Tuning an antibody against a Shewanella orphan protein

How does an antibody grip a surface where acidic and basic side chains sit close together, mixed with asparagines and leucines? Charged and polar groups give up favorable contacts with water when they are covered, so they need suitable partners, while hydrocarbon groups need a matching shape. This is the problem posed by a site of helices and loops on an orphan protein from Shewanella.

Target sequence: MIGTQQASTCFYLPTPPELTEKWSHLDVDATQALIELNGNHWRKVLTIMAKIVVKEQDWRQYRDRHLLKQGESIAIGANNLCREAQLHIICGKKSADDLNLDSAEFVPLDMQGTSLLKHPNKDIYLCPYLDYRQFPNIQINLLRQALGLAPLN

Starting antibody variable fragment: VH: QVQLVQSGAEVKKPGASVKVSCKGSGYKFKFRNIHWVRQAPGQRLEWIGEIRPRNGKAKYNQKFKGRVTLTVDISASTAYMELSSLRSEDTAVYYCARPLSPLEGSEALEIWGQGTLVTVSS VL: DVVMTQSPLSLPVTPGEPASISCRSSQSLLHSDGKNDLNWYLQKPGQSPQLLIYGASNRASGVPDRFSGSGSGTDFTLKISRVEAEDVGVYYCMQSVQLPYTFGQGTKVEIK

This is the structural model for those sequences.
Amino acid sequence: MIGTQQASTCFYLPTPPELTEKWSHLDVDATQALIELNGNHWRKVLTIMAKIVVKEQDWRQYRDRHLLKQGESIAIGANNLCREAQLHIICGKKSADDLNLDSAEFVPLDMQGTSLLKHPNKDIYLCPYLDYRQFPNIQINLLRQALGLAPLN
Amino acid sequence: QVQLVQSGAEVKKPGASVKVSCKGSGYKFKFRNIHWVRQAPGQRLEWIGEIRPRNGKAKYNQKFKGRVTLTVDISASTAYMELSSLRSEDTAVYYCARPLSPLEGSEALEIWGQGTLVTVSS
Amino acid sequence: DVVMTQSPLSLPVTPGEPASISCRSSQSLLHSDGKNDLNWYLQKPGQSPQLLIYGASNRASGVPDRFSGSGSGTDFTLKISRVEAEDVGVYYCMQSVQLPYTFGQGTKVEIK
């Protein structure tokens, strides 16, 4: 688990970043330090996370100053949903498989697409992996709309 | 209707092994864990372990360390519990059970097999 | 291991009367999400256990509303508001907060 245990939103990813023993999600520069150690892959992961959850337009400030400190956590290779969270964002097929989720129980957010699925009764979303080729801004905004958030420009 | 159907009663000698089967029907077998619980005569229920069919990974009660092996055959919708080096105190009814949906956030055991009596006697 | 202790171990009842069973744990069953990982089962004579209550207070599907569960932390209670003849059997509490999952000794409920 990366981030705050009591976070209302949990992202589920298949593989962890490298972290030093001294790294804390509460550090002022936590996401910058994570990006420096892990490179562009994790910069994209953290950027897409920020774009999904930010309530205003400035996703960069959110990623750099607020992400993972209070509202969000990351569960790596999890076999069970995080019980503290109310919103569950399952990133990629491997994450859904690890959680033993049956995609047939979910419904598409877009009638013409199948890459974004929502559970009919719970705030659980099956999403592409956090990579712009699989999760472009138009799909990020579709998810934001489902969460009751304005689209990003 | 969801059912777990177990193999029949077995009589074994000390030092032998037993393998109990548990066939699930009426649901997608690979998407739900299977737990094993036993009950010796006049005793409380005792948790043995669990297995996740999707990946075959099991967790065990340390009490049975090295004597119990849980496996699955997804194509047959069947879980197996093998207990080796049997002793007279292993005489019990062995149950398989399926927990509530992962979405409930609970490991409460919802569906139980009918039980398999294993008798260990000289 | 978390030790689960039930009382009474034997509970003779008259049909139509209320009944109450206590379960205590050696450690808190309260999860960080505010839910208690305490479950209740009934094993009727000659049958497999059946789930009655999960999460301390949630009735399982098909369980009559005369069954209710309460409590938090280390002290839990199962109540039957009006005992019926079909309620005879052994009642078990189970903790599912940490491995190995453990059960109470059982409370045998029987008609006077």
């Amino acid at each position: 688990m990366i981030g705050t245990q009591q976070a209302s939103t949990c992202f589920y990813l298949p593989t962890p970043p490298e972290l030093t023993e001294k790294w804390s999600h509460l550090d002022v520069d936590a996401t910058q330090a994570l990006i420096e150690l892990n490179g562009n892959h994790w910069r994209k992961v953290l950027t897409i996370m920020a774009k999904i959850v930010v309530k205003e337009q400035d996703w960069r400030q959110y990623r750099d100053r607020h992400l993972l400190k209070q509202g969000e956590s990351i569960a790596i290779g999890a076999n069970n949903l995080c019980r503290e969270a109310q919103l569950h964002i399952i990133c990629g097929k491997k994450s859904a498989d690890d959680l033993n989720l049956d995609s047939a129980e979910f419904v598409p957010l877009d009638m013409q697409g199948t890459s974004l699925l929502k559970h009919p009764n719970k705030d659980i979303y099956l999403c592409p992996y956090l990579d712009y080729r699989q999760f472009p801004n138009i799909q990020i905004n579709l998810l934001r709309q489902a969460l009751g958030l304005a689209p990003l420009n | 209707q969801v059912q777990l159907v177990q193999s029949g009663a077995e009589v074994k000698k000390p030092g032998a092994s037993v393998k109990v089967s548990c066939k699930g029907s009426g649901y997608k077998f690979k998407f739900r864990n299977i737990h094993w619980v036993r009950q010796a005569p006049g005793q409380r229920l005792e948790w043995i372990g669990e297995i996740r069919p999707r990946n075959g990974k099991a967790k065990y009660n340390q009490k049975f360390k090295g004597r119990v092996t849980l496996t699955v055959d997804i194509s047959a919708s069947t879980a197996y519990m093998e207990l080796s080096s049997l002793r007279s105190e292993d005489t019990a009814v062995y149950y398989c059970a399926r927990p509530l949906s992962p979405l409930e956030g609970s490991e409460a055991l919802e569906i139980w097999g009918q039980g398999t009596l294993v008798t260990v006697s000289s | 291991d978390v030790v689960m202790t039930q009382s009474p171990l034997s509970l003779p009842v008259t049909p139509g009367e209320p009944a109450s069973i206590s379960c205590r744990s050696s450690q808190s069953l309260l999860h960080s999400d505010g839910k208690n990982d305490l479950n209740w089962y009934l094993q009727k004579p000659g049958q497999s256990p059946q789930l009655l209550i999960y999460g301390a207070s949630n009735r399982a599907s098909g369980v009559p509303d005369r069954f209710s569960g309460s409590g938090s932390g280390t002290d839990f209670t199962l109540k039957i508001s009006r005992v019926e003849a079909e309620d005879v059997g052994v009642y078990y509490c189970m903790q599912s907060v940490q491995l190995p999952y453990t059960f109470g000794q059982g409370t045998k409920v029987e008609i006077k």

All structures and binding outcomes here come from computation, not from experiment. Residues are numbered sequentially along each chain rather than by an antibody scheme. Antibody residues are marked heavy or light, and the CDRs are the antibody's binding loops. Each trial makes a mutation in the reference, meaning the best design so far, and is compared with it.

Trial 1. Heavy Arg52 in CDR-H2 lies against target Asn79 and hydrogen-bonds to its backbone. What happens with tyrosine in place of Arg52? Result: The mutation is expected to reduce affinity greatly, so arginine stays. No reliable pose emerges to show new contacts, but a rigid ring may be unable to reproduce arginine's flexible reach to the backbone.

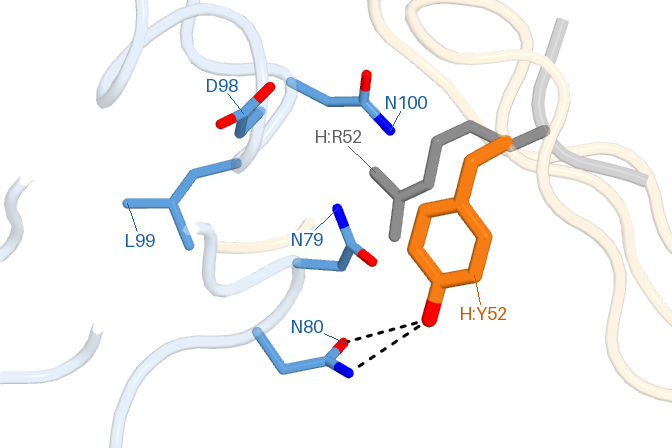
Tyrosine in place of heavy Arg52, with the old side chain gray, the new one orange, and target Asn79, Asn80, Asp98, Leu99 and Asn100 blue. Only one of the repeated predictions is pictured each time, with dashes for its possible hydrogen bonds; some don't hold up in repeat predictions, and the text doesn't count them.

Trial 2. Light His31 in CDR-L1 rests against target Arg83. How does glutamine in place of His31 fare? Result: Predicted affinity is about the same, and histidine stays. The pose shifts, leaving glutamine just grazing target Gln5. Heavy Asn33 and Arg52 gain hydrogen bonds while heavy Phe31 and Leu103 lose contacts, changes that may cancel out.

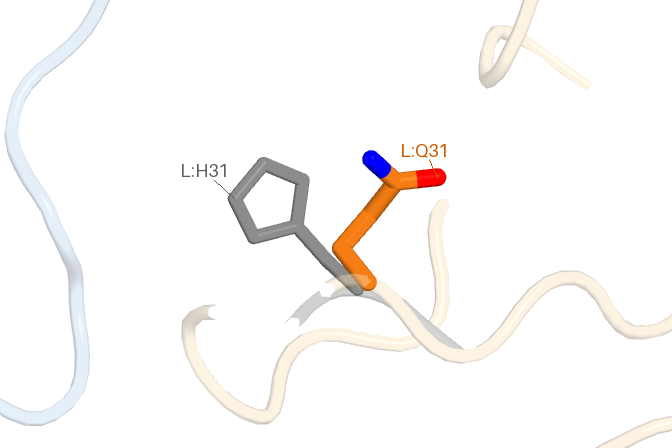
Glutamine in place of light His31, with the old binder overlaid on the new pose and no target residue near enough to draw.

Trial 3. Heavy Gly105 in CDR-H3 only brushes target Arg83. What does leucine in place of Gly105 do? Result: It is expected to enhance affinity, and this design becomes the reference. Leucine settles against target Leu81 and Arg83, probably covering hydrocarbon surface that glycine leaves open. Heavy Asn33 and Arg52 also gain hydrogen bonds to target Asn100, while the backbone of heavy Phe31 loses its bond there.

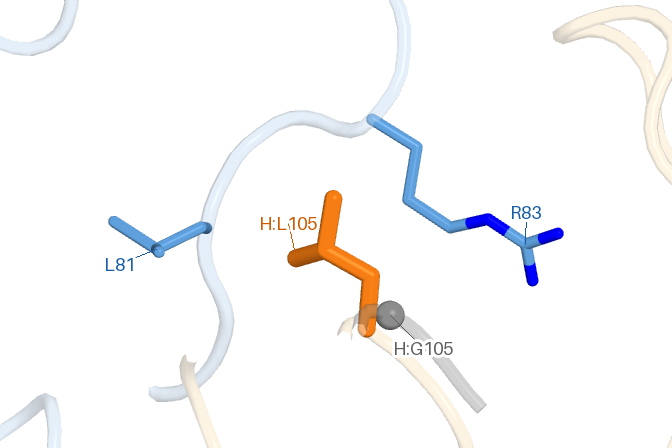
Leucine in place of heavy Gly105, beside target Leu81 and Arg83.

Trial 4. Light Asp33 in CDR-L1 touches target Arg83 and Glu84, forming a salt bridge with the arginine. What follows from asparagine in place of Asp33? Result: Aspartate stays, since the mutation is expected to reduce affinity. Asparagine hydrogen-bonds to the backbone of target Arg83, and heavy Leu105 trades its packing against that residue for a backbone hydrogen bond. With size nearly unchanged, the lost charge pairing is the likely cost.

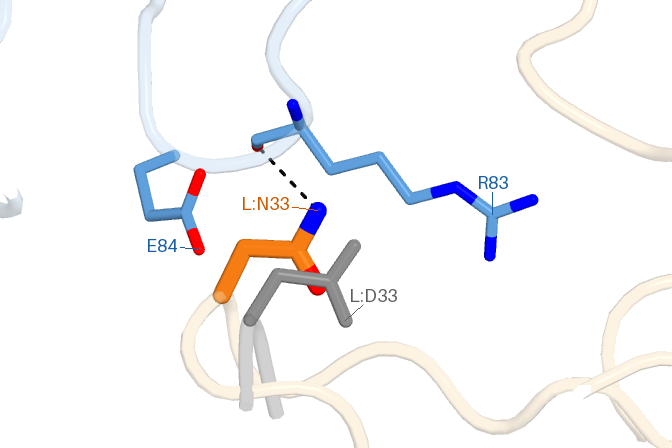
Asparagine in place of light Asp33, near target Arg83 and Glu84.

Trial 5. Heavy Phe31 in CDR-H1 sits against target Leu101 and Asp102. What about tyrosine in place of Phe31? Result: Little change in affinity is expected, and the reference stands. Tyrosine touches the same residues, and its added hydroxyl appears to find no partner.

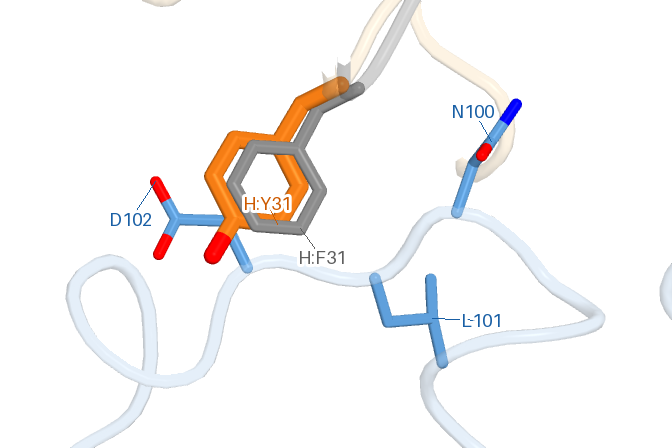
Tyrosine in place of heavy Phe31, with target Asn100, Leu101 and Asp102.

Trial 6. Heavy Arg54 in CDR-H2 lies against target Asp97 and forms a salt bridge with it. How does asparagine in place of Arg54 compare? Result: The mutation is expected to enhance affinity and is carried forward. Asparagine hydrogen-bonds to target Asn100 and the backbone of Asp97. Heavy Pro102 now meets target Asn100, and heavy Lys30 approaches target Lys93. A short, neutral hydrogen-bonding group may suit this spot better than a long cation, given the positive charges nearby.

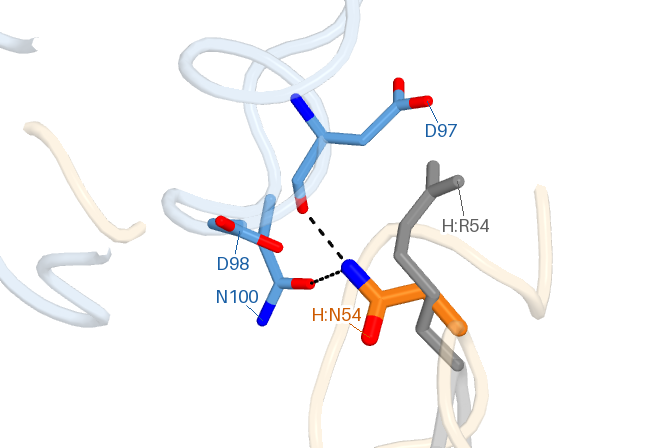
Asparagine in place of heavy Arg54, with target Asp97, Asp98 and Asn100.

Trial 7. Light Asp37 in CDR-L1 forms a salt bridge with target Arg83. What is the effect of glutamate in place of Asp37? Result: This is expected to reduce affinity and is set aside. The salt bridge survives, and the backbone of heavy Leu105 gains a hydrogen bond to target Arg83, so the contacts do not explain the decline. Perhaps the longer side chain fits with more strain.

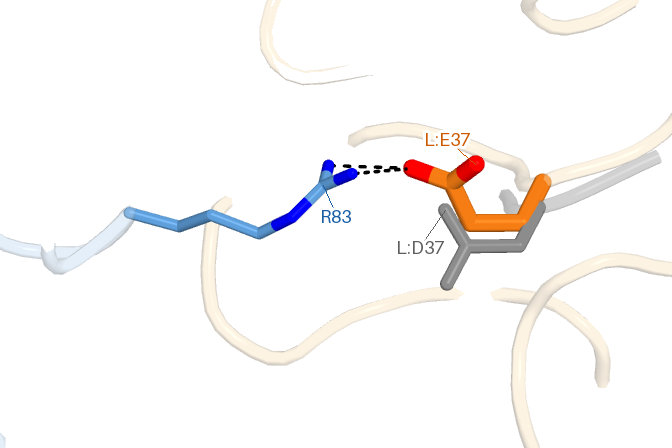
Glutamate in place of light Asp37, beside target Arg83.

Trial 8. Heavy Lys30 in CDR-H1 sits near target Lys93, another positive charge. What happens with serine in place of Lys30? Result: Lysine stays, because serine is expected to reduce affinity. Serine scarcely reaches target Asn100, and heavy Lys28 loses its packing and salt bridge with target Asp102. That neighboring loss may outweigh any relief from repulsion.

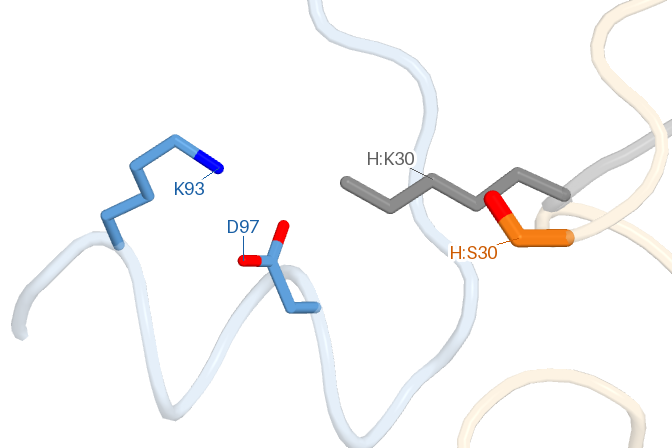
Serine in place of heavy Lys30, with target Lys93 and Asp97.

Trial 9. Heavy Leu103 in CDR-H3 nestles among target Leu101, His119 and Lys122. How does tyrosine in place of Leu103 fare? Result: Predicted affinity hardly moves, and the reference is unchanged. Tyrosine contacts target Leu101, Phe106, His119 and Ile124 and hydrogen-bonds to Glu105, while heavy Lys28 loses its packing against target Asp102. The cost of accommodating the ring may offset its wider reach.

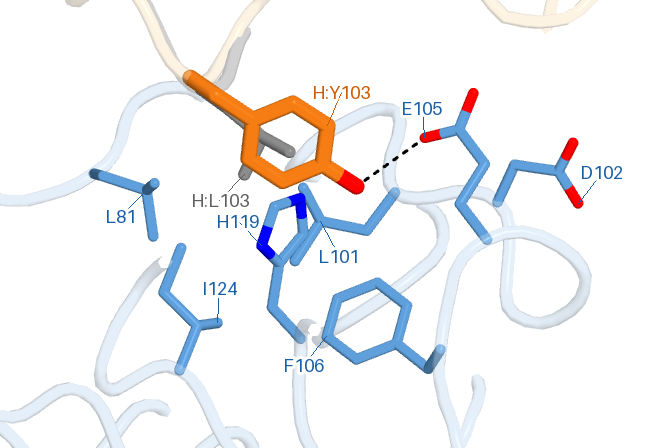
Tyrosine in place of heavy Leu103, among target residues including Leu101, Glu105, Phe106, His119 and Ile124.

Trial 10. Heavy Asn33 in CDR-H1 hydrogen-bonds to target Asn100. What does glycine in place of Asn33 do? Result: It is expected to reduce affinity sharply, and asparagine is retained. Glycine makes only glancing contact with target Asn100, and heavy Arg52 loses its bond to the backbone of target Asp98 while gaining one to Asn80. Asparagine probably both holds the target and helps organize neighboring bonds.

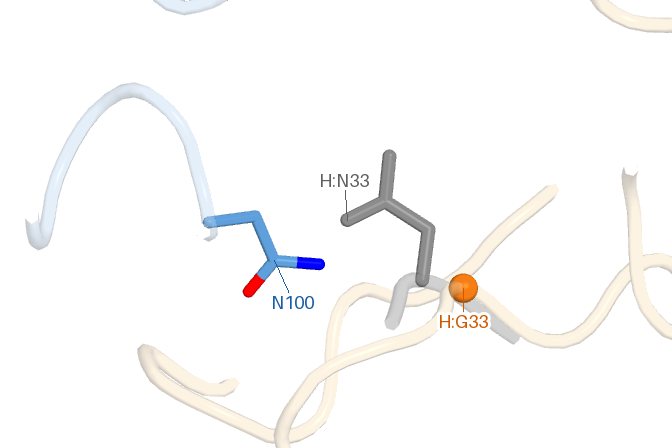
Glycine in place of heavy Asn33, near target Asn100.

Trial 11. Light Asp33 touches target Arg83 and Glu84 and pairs its charge with Arg83. What comes of arginine in place of Asp33? Result: A large reduction in affinity is expected, so aspartate stays. Arginine lies against target Glu84 and Gln86 without a salt bridge, and heavy Lys28 and Leu103 lose some packing. Together with the asparagine trial, this suggests that target Arg83 favors a negative partner here.

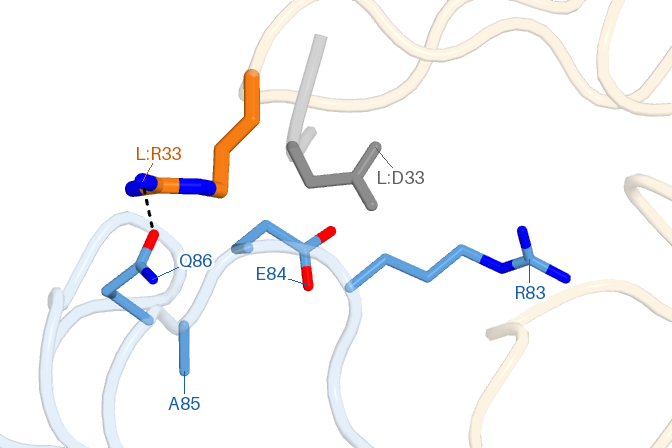
Arginine in place of light Asp33, with the old binder overlaid on the new pose beside target Arg83, Glu84, Ala85 and Gln86.

Trial 12. Heavy Leu103 contacts target Leu101, His119 and Lys122. What about valine in place of Leu103? Result: Valine is expected to enhance affinity and joins the reference. It rests against target His119 and Ile124, and heavy Lys30 gains a salt bridge with target Asp97. Since tyrosine also reaches Ile124 without benefit, the gain may come from valine's compact fit or from that new salt bridge.

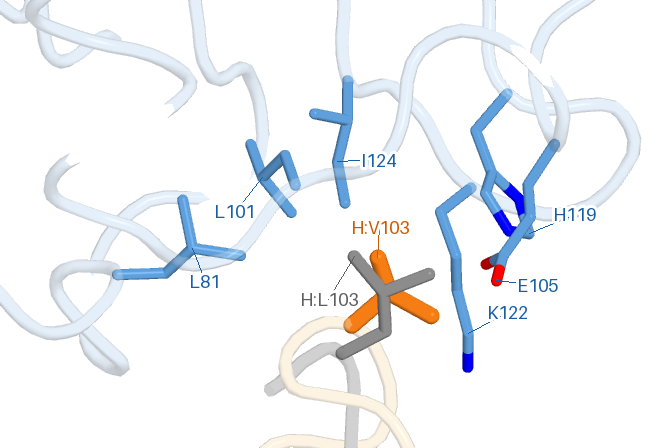
Valine in place of heavy Leu103, among target residues including Leu101, His119, Lys122 and Ile124.

Trial 13. Light Ser32 in CDR-L1 hydrogen-bonds to target Glu84. How does glycine in place of Ser32 compare? Result: Affinity is expected to stay about level, and serine is kept. Glycine only skims target Glu84, suggesting that the hydrogen bond is worth little, perhaps because water can replace it.

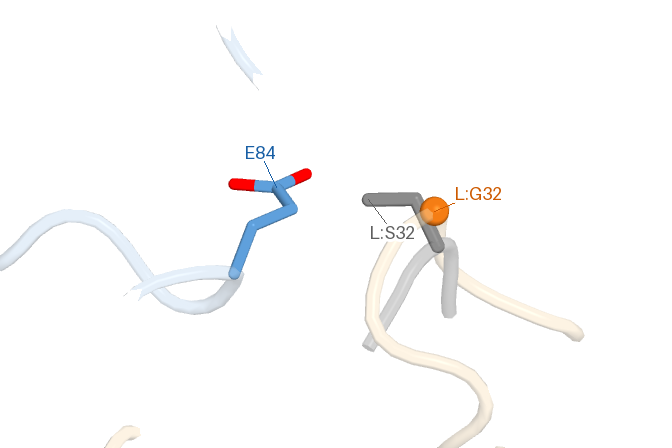
Glycine in place of light Ser32, near target Glu84.

Trial 14. With light Ser32 hydrogen-bonded to target Glu84, what is the effect of asparagine in place of Ser32? Result: No clear change in affinity is predicted, and the reference stands. Asparagine leans against target Glu84 without the hydrogen bond, which again points to a tolerant position.

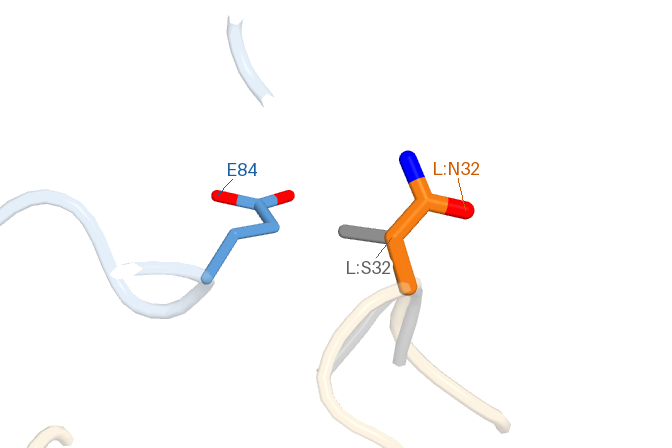
Asparagine in place of light Ser32, beside target Glu84.

The best design comes from trial 12 and carries leucine in place of heavy Gly105, asparagine in place of heavy Arg54 and valine in place of heavy Leu103. Together these mutations are expected to enhance affinity greatly over the starting antibody, and the interface is modelled with confidence.

Final sequence: VH: QVQLVQSGAEVKKPGASVKVSCKGSGYKFKFRNIHWVRQAPGQRLEWIGEIRPNNGKAKYNQKFKGRVTLTVDISASTAYMELSSLRSEDTAVYYCARPLSPVELSEALEIWGQGTLVTVSS VL: DVVMTQSPLSLPVTPGEPASISCRSSQSLLHSDGKNDLNWYLQKPGQSPQLLIYGASNRASGVPDRFSGSGSGTDFTLKISRVEAEDVGVYYCMQSVQLPYTFGQGTKVEIK

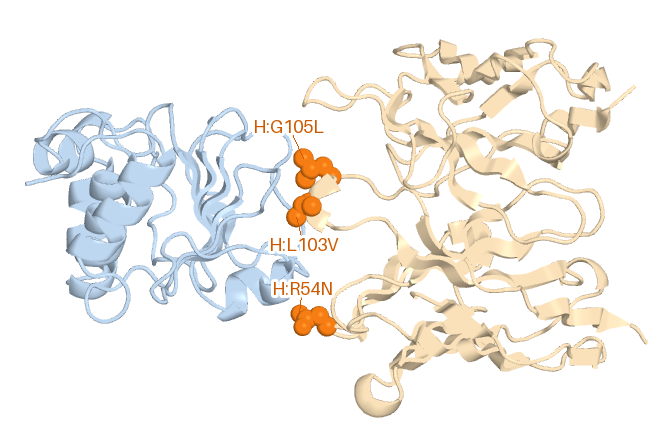
The whole final complex, with the target pale blue, the antibody pale orange and the side chains that differ from the start as orange spheres.

What does this target want from a binder? Around target Asn100 and the nearby backbone, the predictions favor hydrogen-bonding side chains: heavy Asn33, Arg52 and Asn54. At target Arg83 they favor short acids, light Asp33 and Asp37. In CDR-H3 they favor aliphatic groups of suitable size, with heavy Leu105 against target Leu81 and Arg83, and heavy Val103 against target His119 and Ile124. Heavy Lys30 is preferred to serine despite the like charge nearby. Heavy Lys28 and Glu104 form modelled salt bridges with target Asp102 and Lys122, respectively, though neither is tested directly.

Heavy Phe31, light His31 and light Ser32 tolerate the replacements tried, without predicted gain. The predictions argue most strongly against tyrosine in place of heavy Arg52, glycine in place of heavy Asn33 and charge reversal at light Asp33, and they also disfavor neutralizing light Asp33 or lengthening light Asp37.